The target was a NIPSNAP protein from Burkholderiaceae.

Target sequence: MIVEMRTYTFQPGKLREWLPYFEKERFPIQQRHLGKLLGYYTADTGELNQVVQLWAYEDFEDRAARRAALWSDPEWLNPAKSTMHMIIKQESKLLLPTAFSPKV

Starting binder sequence: HHYLLEGERAKATNDEQLATLRAAAKAIKAGGGDPKAIAALLAVIKKYEDQAMAKVKELKAEIKKGPSPDIEQYVRILKDYHVKLDEIQDRFQ

All structures and effects on binding described here were computed rather than measured, and are best read as plausible estimates.

## Variant 1: D90->K

When introduced into the starting binder, D90->K was predicted to impair binding. The aspartate, in helix 3, had formed salt bridges with target R6 and R67. Lysine lost these and placed a positive charge beside R6, and the binder shifted on the target. Charge repulsion probably contributed, and the starting design remained the incumbent.

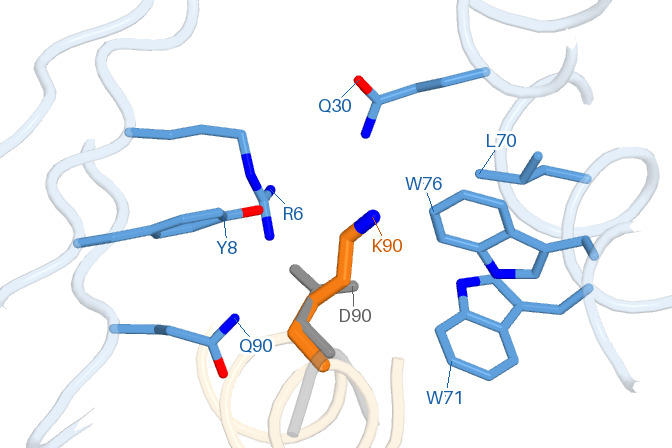
D90->K, with the old side chain in gray, the new one in orange, and target residues including R6, W71 and Q90 in blue. Each close-up shows one of several predicted models, with close polar atoms joined by dashes; the text follows the consensus of the predictions, so the two can differ.

## Variant 2: K79->R + D90->A

Modelled binding after K79->R + D90->A was worse than that of the incumbent. Either residue at binder position 79, in helix 3, rested against target F60. Alanine touched target W71 but gave up the salt bridges, the pose shifted, and binder Q89 lost its hydrogen bonds to target R67 and W71. The missing carboxylate seemed the likelier cause, although the replacements were not separated.

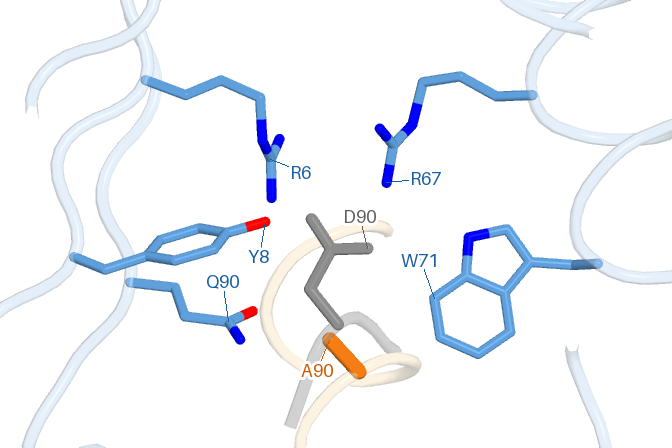
D90->A near target R6, R67 and W71.

## Variant 3: M53->V + V83->D

With M53->V + V83->D, binding was predicted to be far better. In helix 2, valine reached target F60, whereas methionine had made no lasting contact. In helix 3, position 83 exchanged packing against target S92 and L94 for a salt bridge with R63. Binder L42, V56 and K57 also joined the interface as T13 left it, suggesting closer engagement of helix 2. Neither replacement could be credited alone, and both were carried forward.

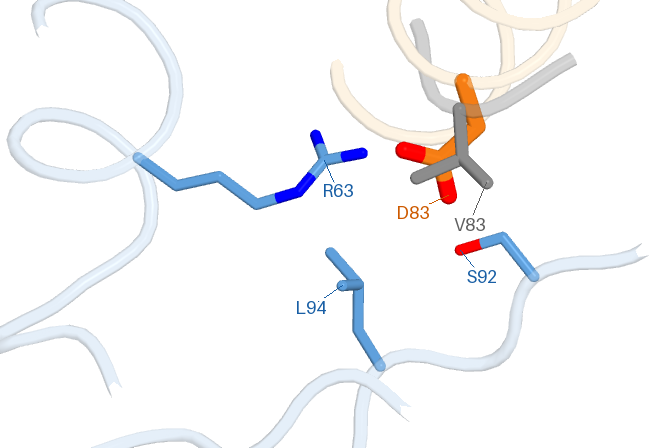
V83->D beside target R63, S92 and L94.

## Variant 4: D86->Y + R91->T

The D86->Y + R91->T variant was expected to bind about as tightly as the incumbent, which was retained. In helix 3, tyrosine lay against target R63 and R67 in place of the aspartate's salt bridges. Threonine formed a hydrogen bond to target Q90, which the arginine had only grazed. Either both replacements mattered little or their effects cancelled.

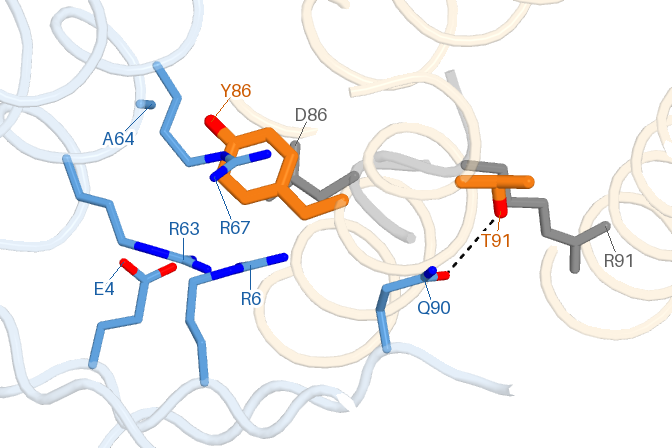
D86->Y + R91->T with target R63, R67 and Q90.

## Variant 5: D86->S

Introducing D86->S improved predicted binding, and this variant became the incumbent. Salt bridges to target R63 and R67 gave way to a hydrogen bond with R63, while binder D83 gained packing against target L94, and binder E87 against target S92. A small, neutral side chain may have let helix 3 settle better against the target's strand.

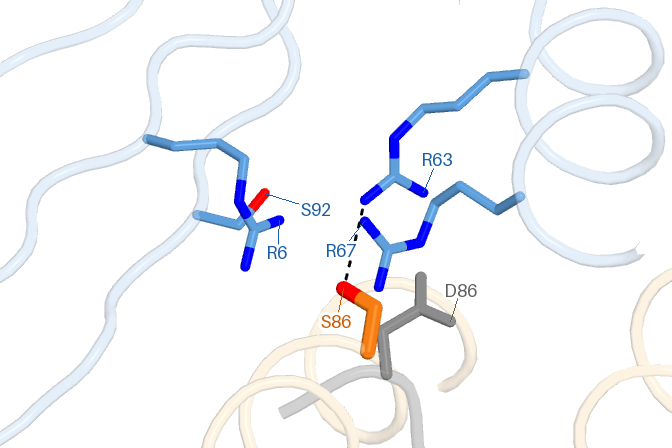
D86->S among target R6, R63, R67 and S92.

## Variant 6: S86->M

Computed binding after S86->M was far worse than that of the incumbent. Methionine pressed against target R63 and R67 without serine's hydrogen bond, and binder D83 lost its hydrogen bond to target S92. A long, nonpolar side chain apparently suited this arginine-rich site poorly. Bulk alone was an incomplete explanation, since tyrosine, alongside another replacement, had matched aspartate.

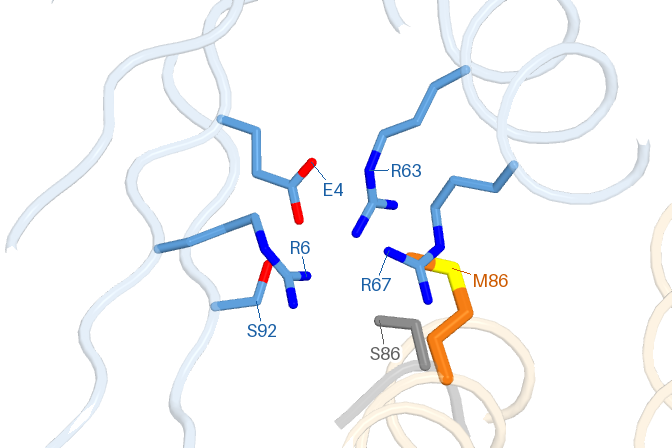
S86->M near target E4, R63 and R67.

## Variant 7: L42->V

With L42->V, the predictions pointed to poorer binding. Both side chains, in helix 2, contacted target W71, but binder D83 lost its packing against target S92 and L94. The shorter valine may have reached the indole ring at the expense of fit elsewhere, although the local contacts did not establish a cause.

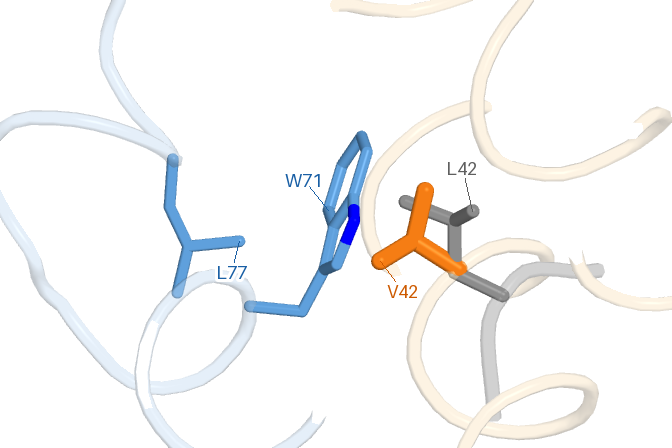
L42->V beside target W71 and L77.

## Variant 8: V56->A

The V56->A variant was expected to bind more weakly than the incumbent. Valine in helix 2 had packed against target F60, which alanine scarcely reached. Removing the methyl groups presumably left the aromatic ring less well buried, and valine was kept.

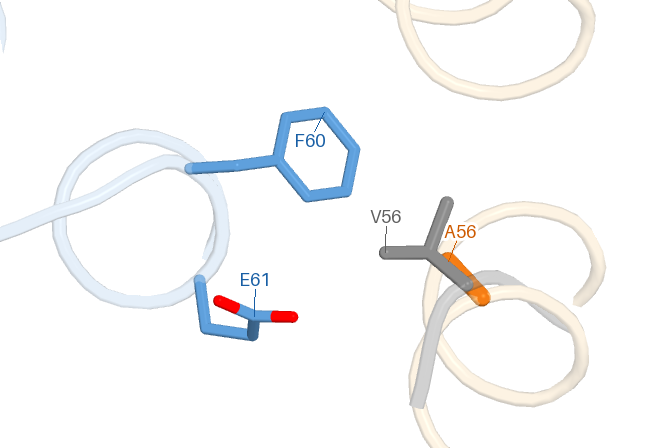
V56->A next to target F60 and E61.

## Variant 9: K46->Y

When introduced into the incumbent, K46->Y had no appreciable effect on predicted binding and was not adopted. The helix 2 lysine had no persistent target partner, and tyrosine merely brushed target A68. The position seemed too peripheral for an aromatic ring to add much.

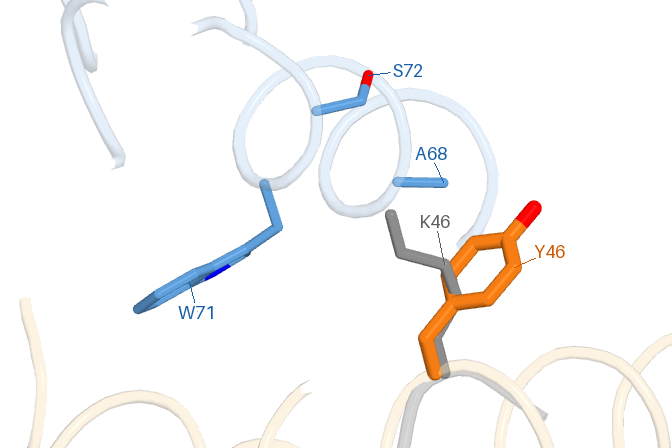
K46->Y with target A68, W71 and S72.

## Variant 10: E87->Q

Modelled binding after E87->Q was on par with that of the incumbent, so glutamate stayed. Glutamine preserved this helix 3 position's packing against target E91 and its hydrogen bond to the backbone of target S92, adding another to that serine's side chain. The shared contacts evidently did not require a negative charge.

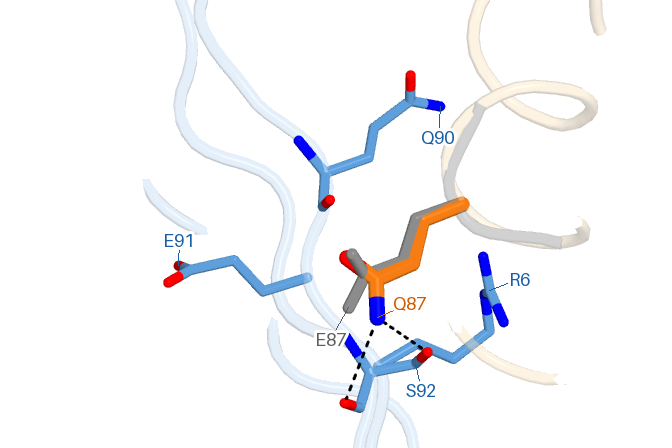
E87->Q alongside target Q90, E91 and S92.

## Variant 11: D83->Y + F92->M

With D83->Y + F92->M, binding was predicted to be comparable, and the incumbent stood. Tyrosine kept contact with target L94 but lost the salt bridge to R63 and the hydrogen bond to S92. It also removed a negative charge near target E4, which may have compensated. At the end of helix 3, methionine lay against target M84 as phenylalanine had.

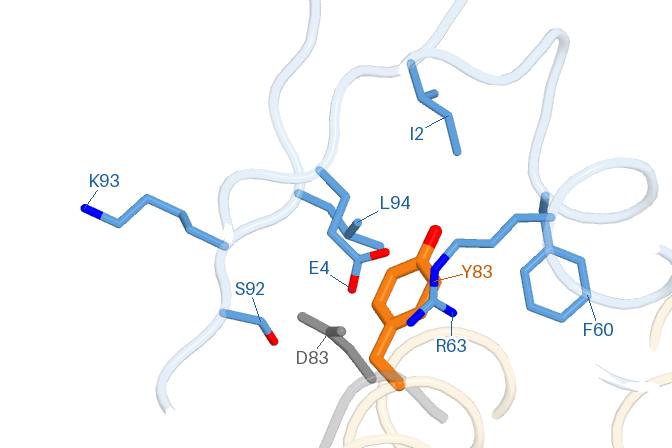
D83->Y among target E4, R63, S92 and L94.

## Variant 12: D90->W + F92->M

The D90->W + F92->M variant was expected to bind far more weakly than the incumbent. Tryptophan packed broadly, including against target L70, W71 and W76, but forfeited the salt bridges to R6 and R67. Methionine only skimmed target M84. Because F92->M had been tolerated in the preceding pair, suspicion fell mainly on binder position 90.

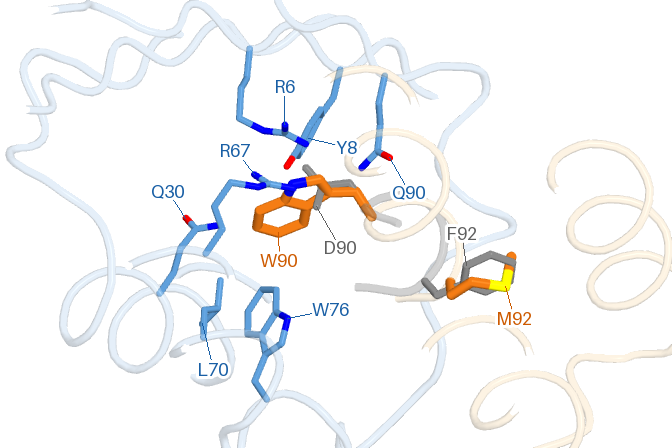
D90->W + F92->M with target R6, R67, L70 and W76.

## Variant 13: D90->I

Introduced alone, D90->I severely impaired computed binding. Isoleucine contacted target R6, Y8 and Q90, but the salt bridges and the backbone hydrogen bond to target Q90 disappeared. Hydrophobic packing appeared to be no substitute for pairing the target's arginines with an acid.

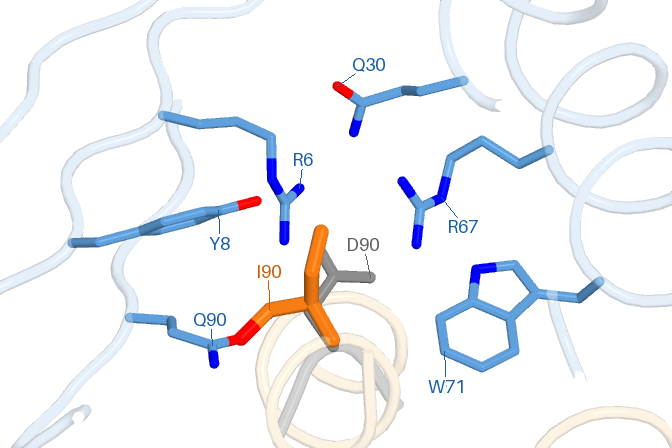
D90->I near target R6, Y8, R67 and Q90.

## Variant 14: D90->V

Predicted binding after D90->V was far worse than that of the incumbent. Valine sat against target R6 and Q90 and lacked the same polar interactions as isoleucine. A smaller side chain thus brought no rescue, which implicated the lost carboxylate more than crowding.

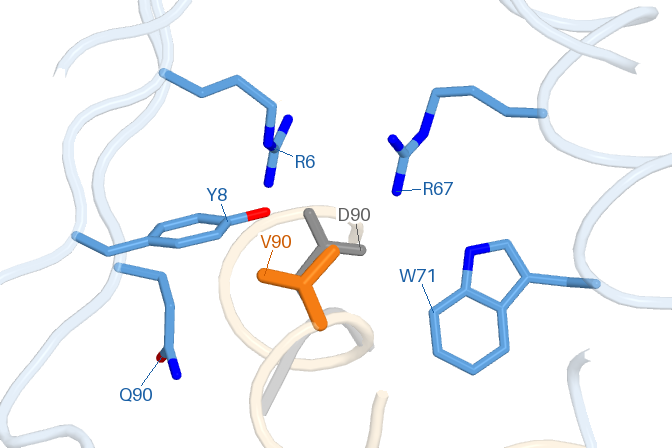
D90->V beside target R6, R67 and Q90.

## Variant 15: K29->I

With K29->I, binding was predicted to be better, and the replacement was carried forward. Lysine in helix 1 had touched target M84 and donated a hydrogen bond to the backbone of target I87. Isoleucine kept only the M84 contact, for which its nonpolar side chain was plausibly better suited. New hydrogen bonds from binder S86, D90 and R91 to target R6, Y8 and M84, respectively, may also have helped.

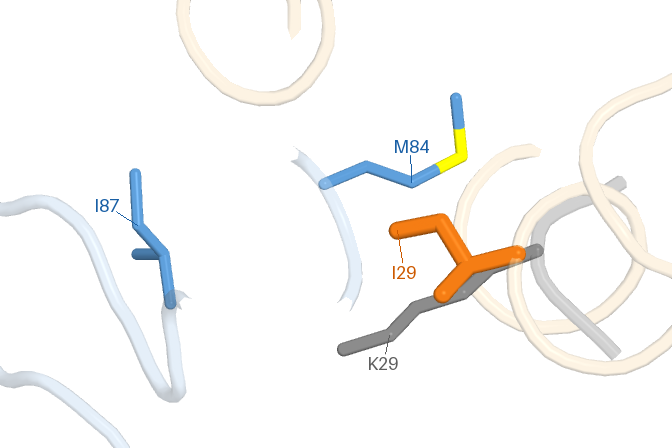
K29->I next to target M84 and I87.

## Variant 16: K57->R

The K57->R variant was expected to bind about as tightly as the incumbent and was set aside. Lysine in helix 2 had rested on target E61, whereas arginine made only glancing contact. With the positive charge conserved, the exact packing seemed to matter little.

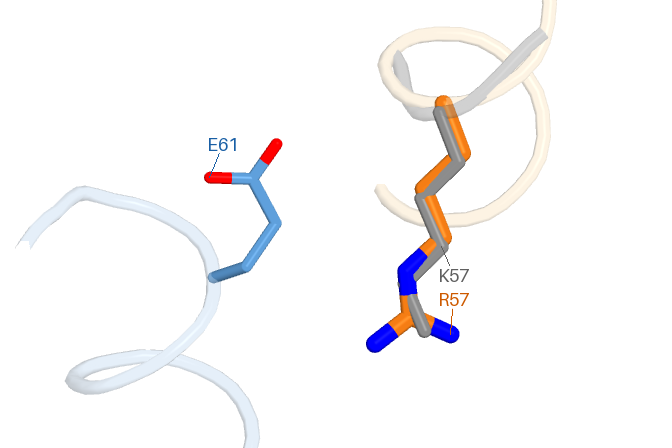
K57->R beside target E61.

## Variant 17: R91->S

Introducing R91->S left modelled binding essentially unchanged, and arginine was retained. This helix 3 residue had hydrogen-bonded to the backbone of target M84, I87 and I88 as well as contacting target Q90, whereas serine bonded only to Q90. The arginine's network perhaps gained little once the cost of ordering and desolvating it was paid.

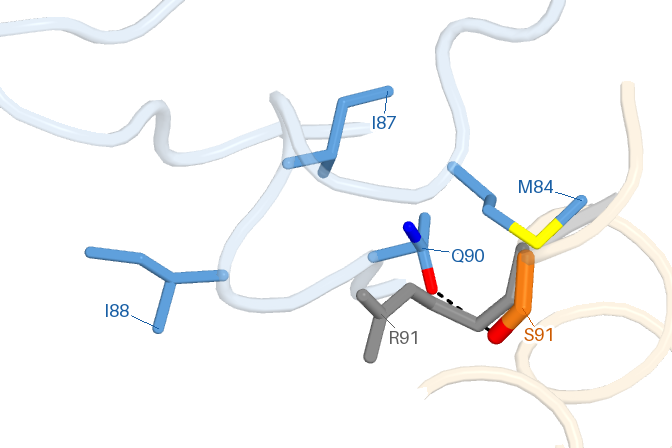
R91->S with target M84, I87, I88 and Q90.

## Variant 18: H82->L

Computed binding after H82->L was far worse than that of the incumbent. Histidine in helix 3 had packed against target F60 and A64. Leucine kept only F60, and binder V56 lost its own contact with that ring. The flat imidazole may have organized this patch in a way that a branched side chain could not.

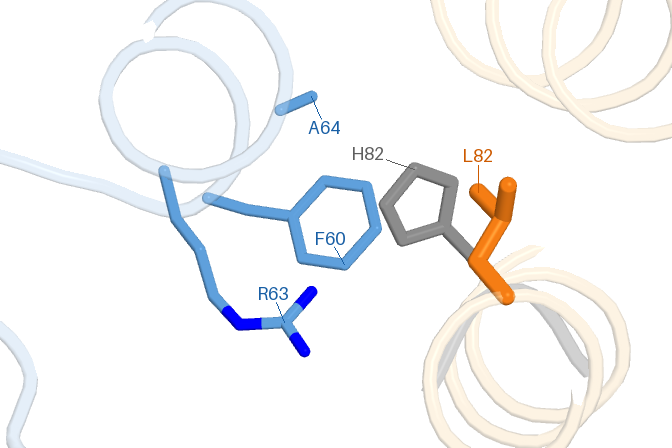
H82->L near target F60, R63 and A64.

## The final design and the target's preferences

The best design overall carried K29->I + M53->V + V83->D + D86->S. It was predicted to bind far better than the starting binder, and its interface was modelled with confidence.

Final binder sequence: HHYLLEGERAKATNDEQLATLRAAAKAIIAGGGDPKAIAALLAVIKKYEDQAVAKVKELKAEIKKGPSPDIEQYVRILKDYHDKLSEIQDRFQ

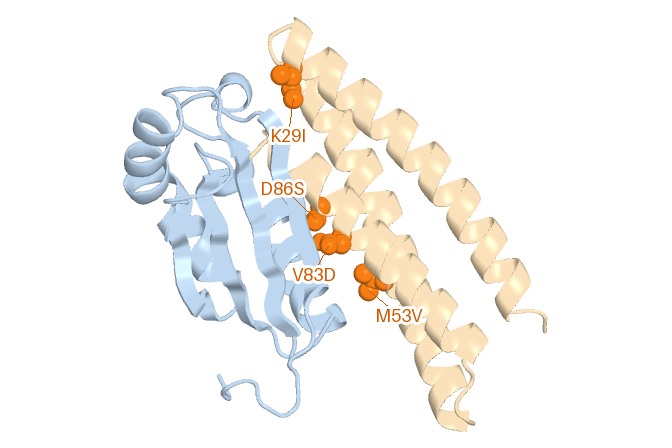
The final complex, with the target in pale blue, the binder in pale orange, and side chains that differ from the start as orange spheres.

The predictions most consistently favored aspartate at binder position 90, paired with target R6 and R67. Nearby, they preferred a small, polar serine at binder position 86. They also favored well-fitted cover for the target's hydrophobic residues: binder H82 and V56 on target F60, binder L42 on target W71, and binder I29 on target M84. Binder V53 and D83 were favored as a pair, although V53 no longer contacted target F60 in the final model and an acid at 83 appeared dispensable. Binder positions 46, 57, 87 and 91 tolerated the replacements tried.

On these predictions, a binder for this target should avoid basic or hydrophobic residues at position 90, methionine at 86, leucine at 82, and shortened side chains at 42 and 56.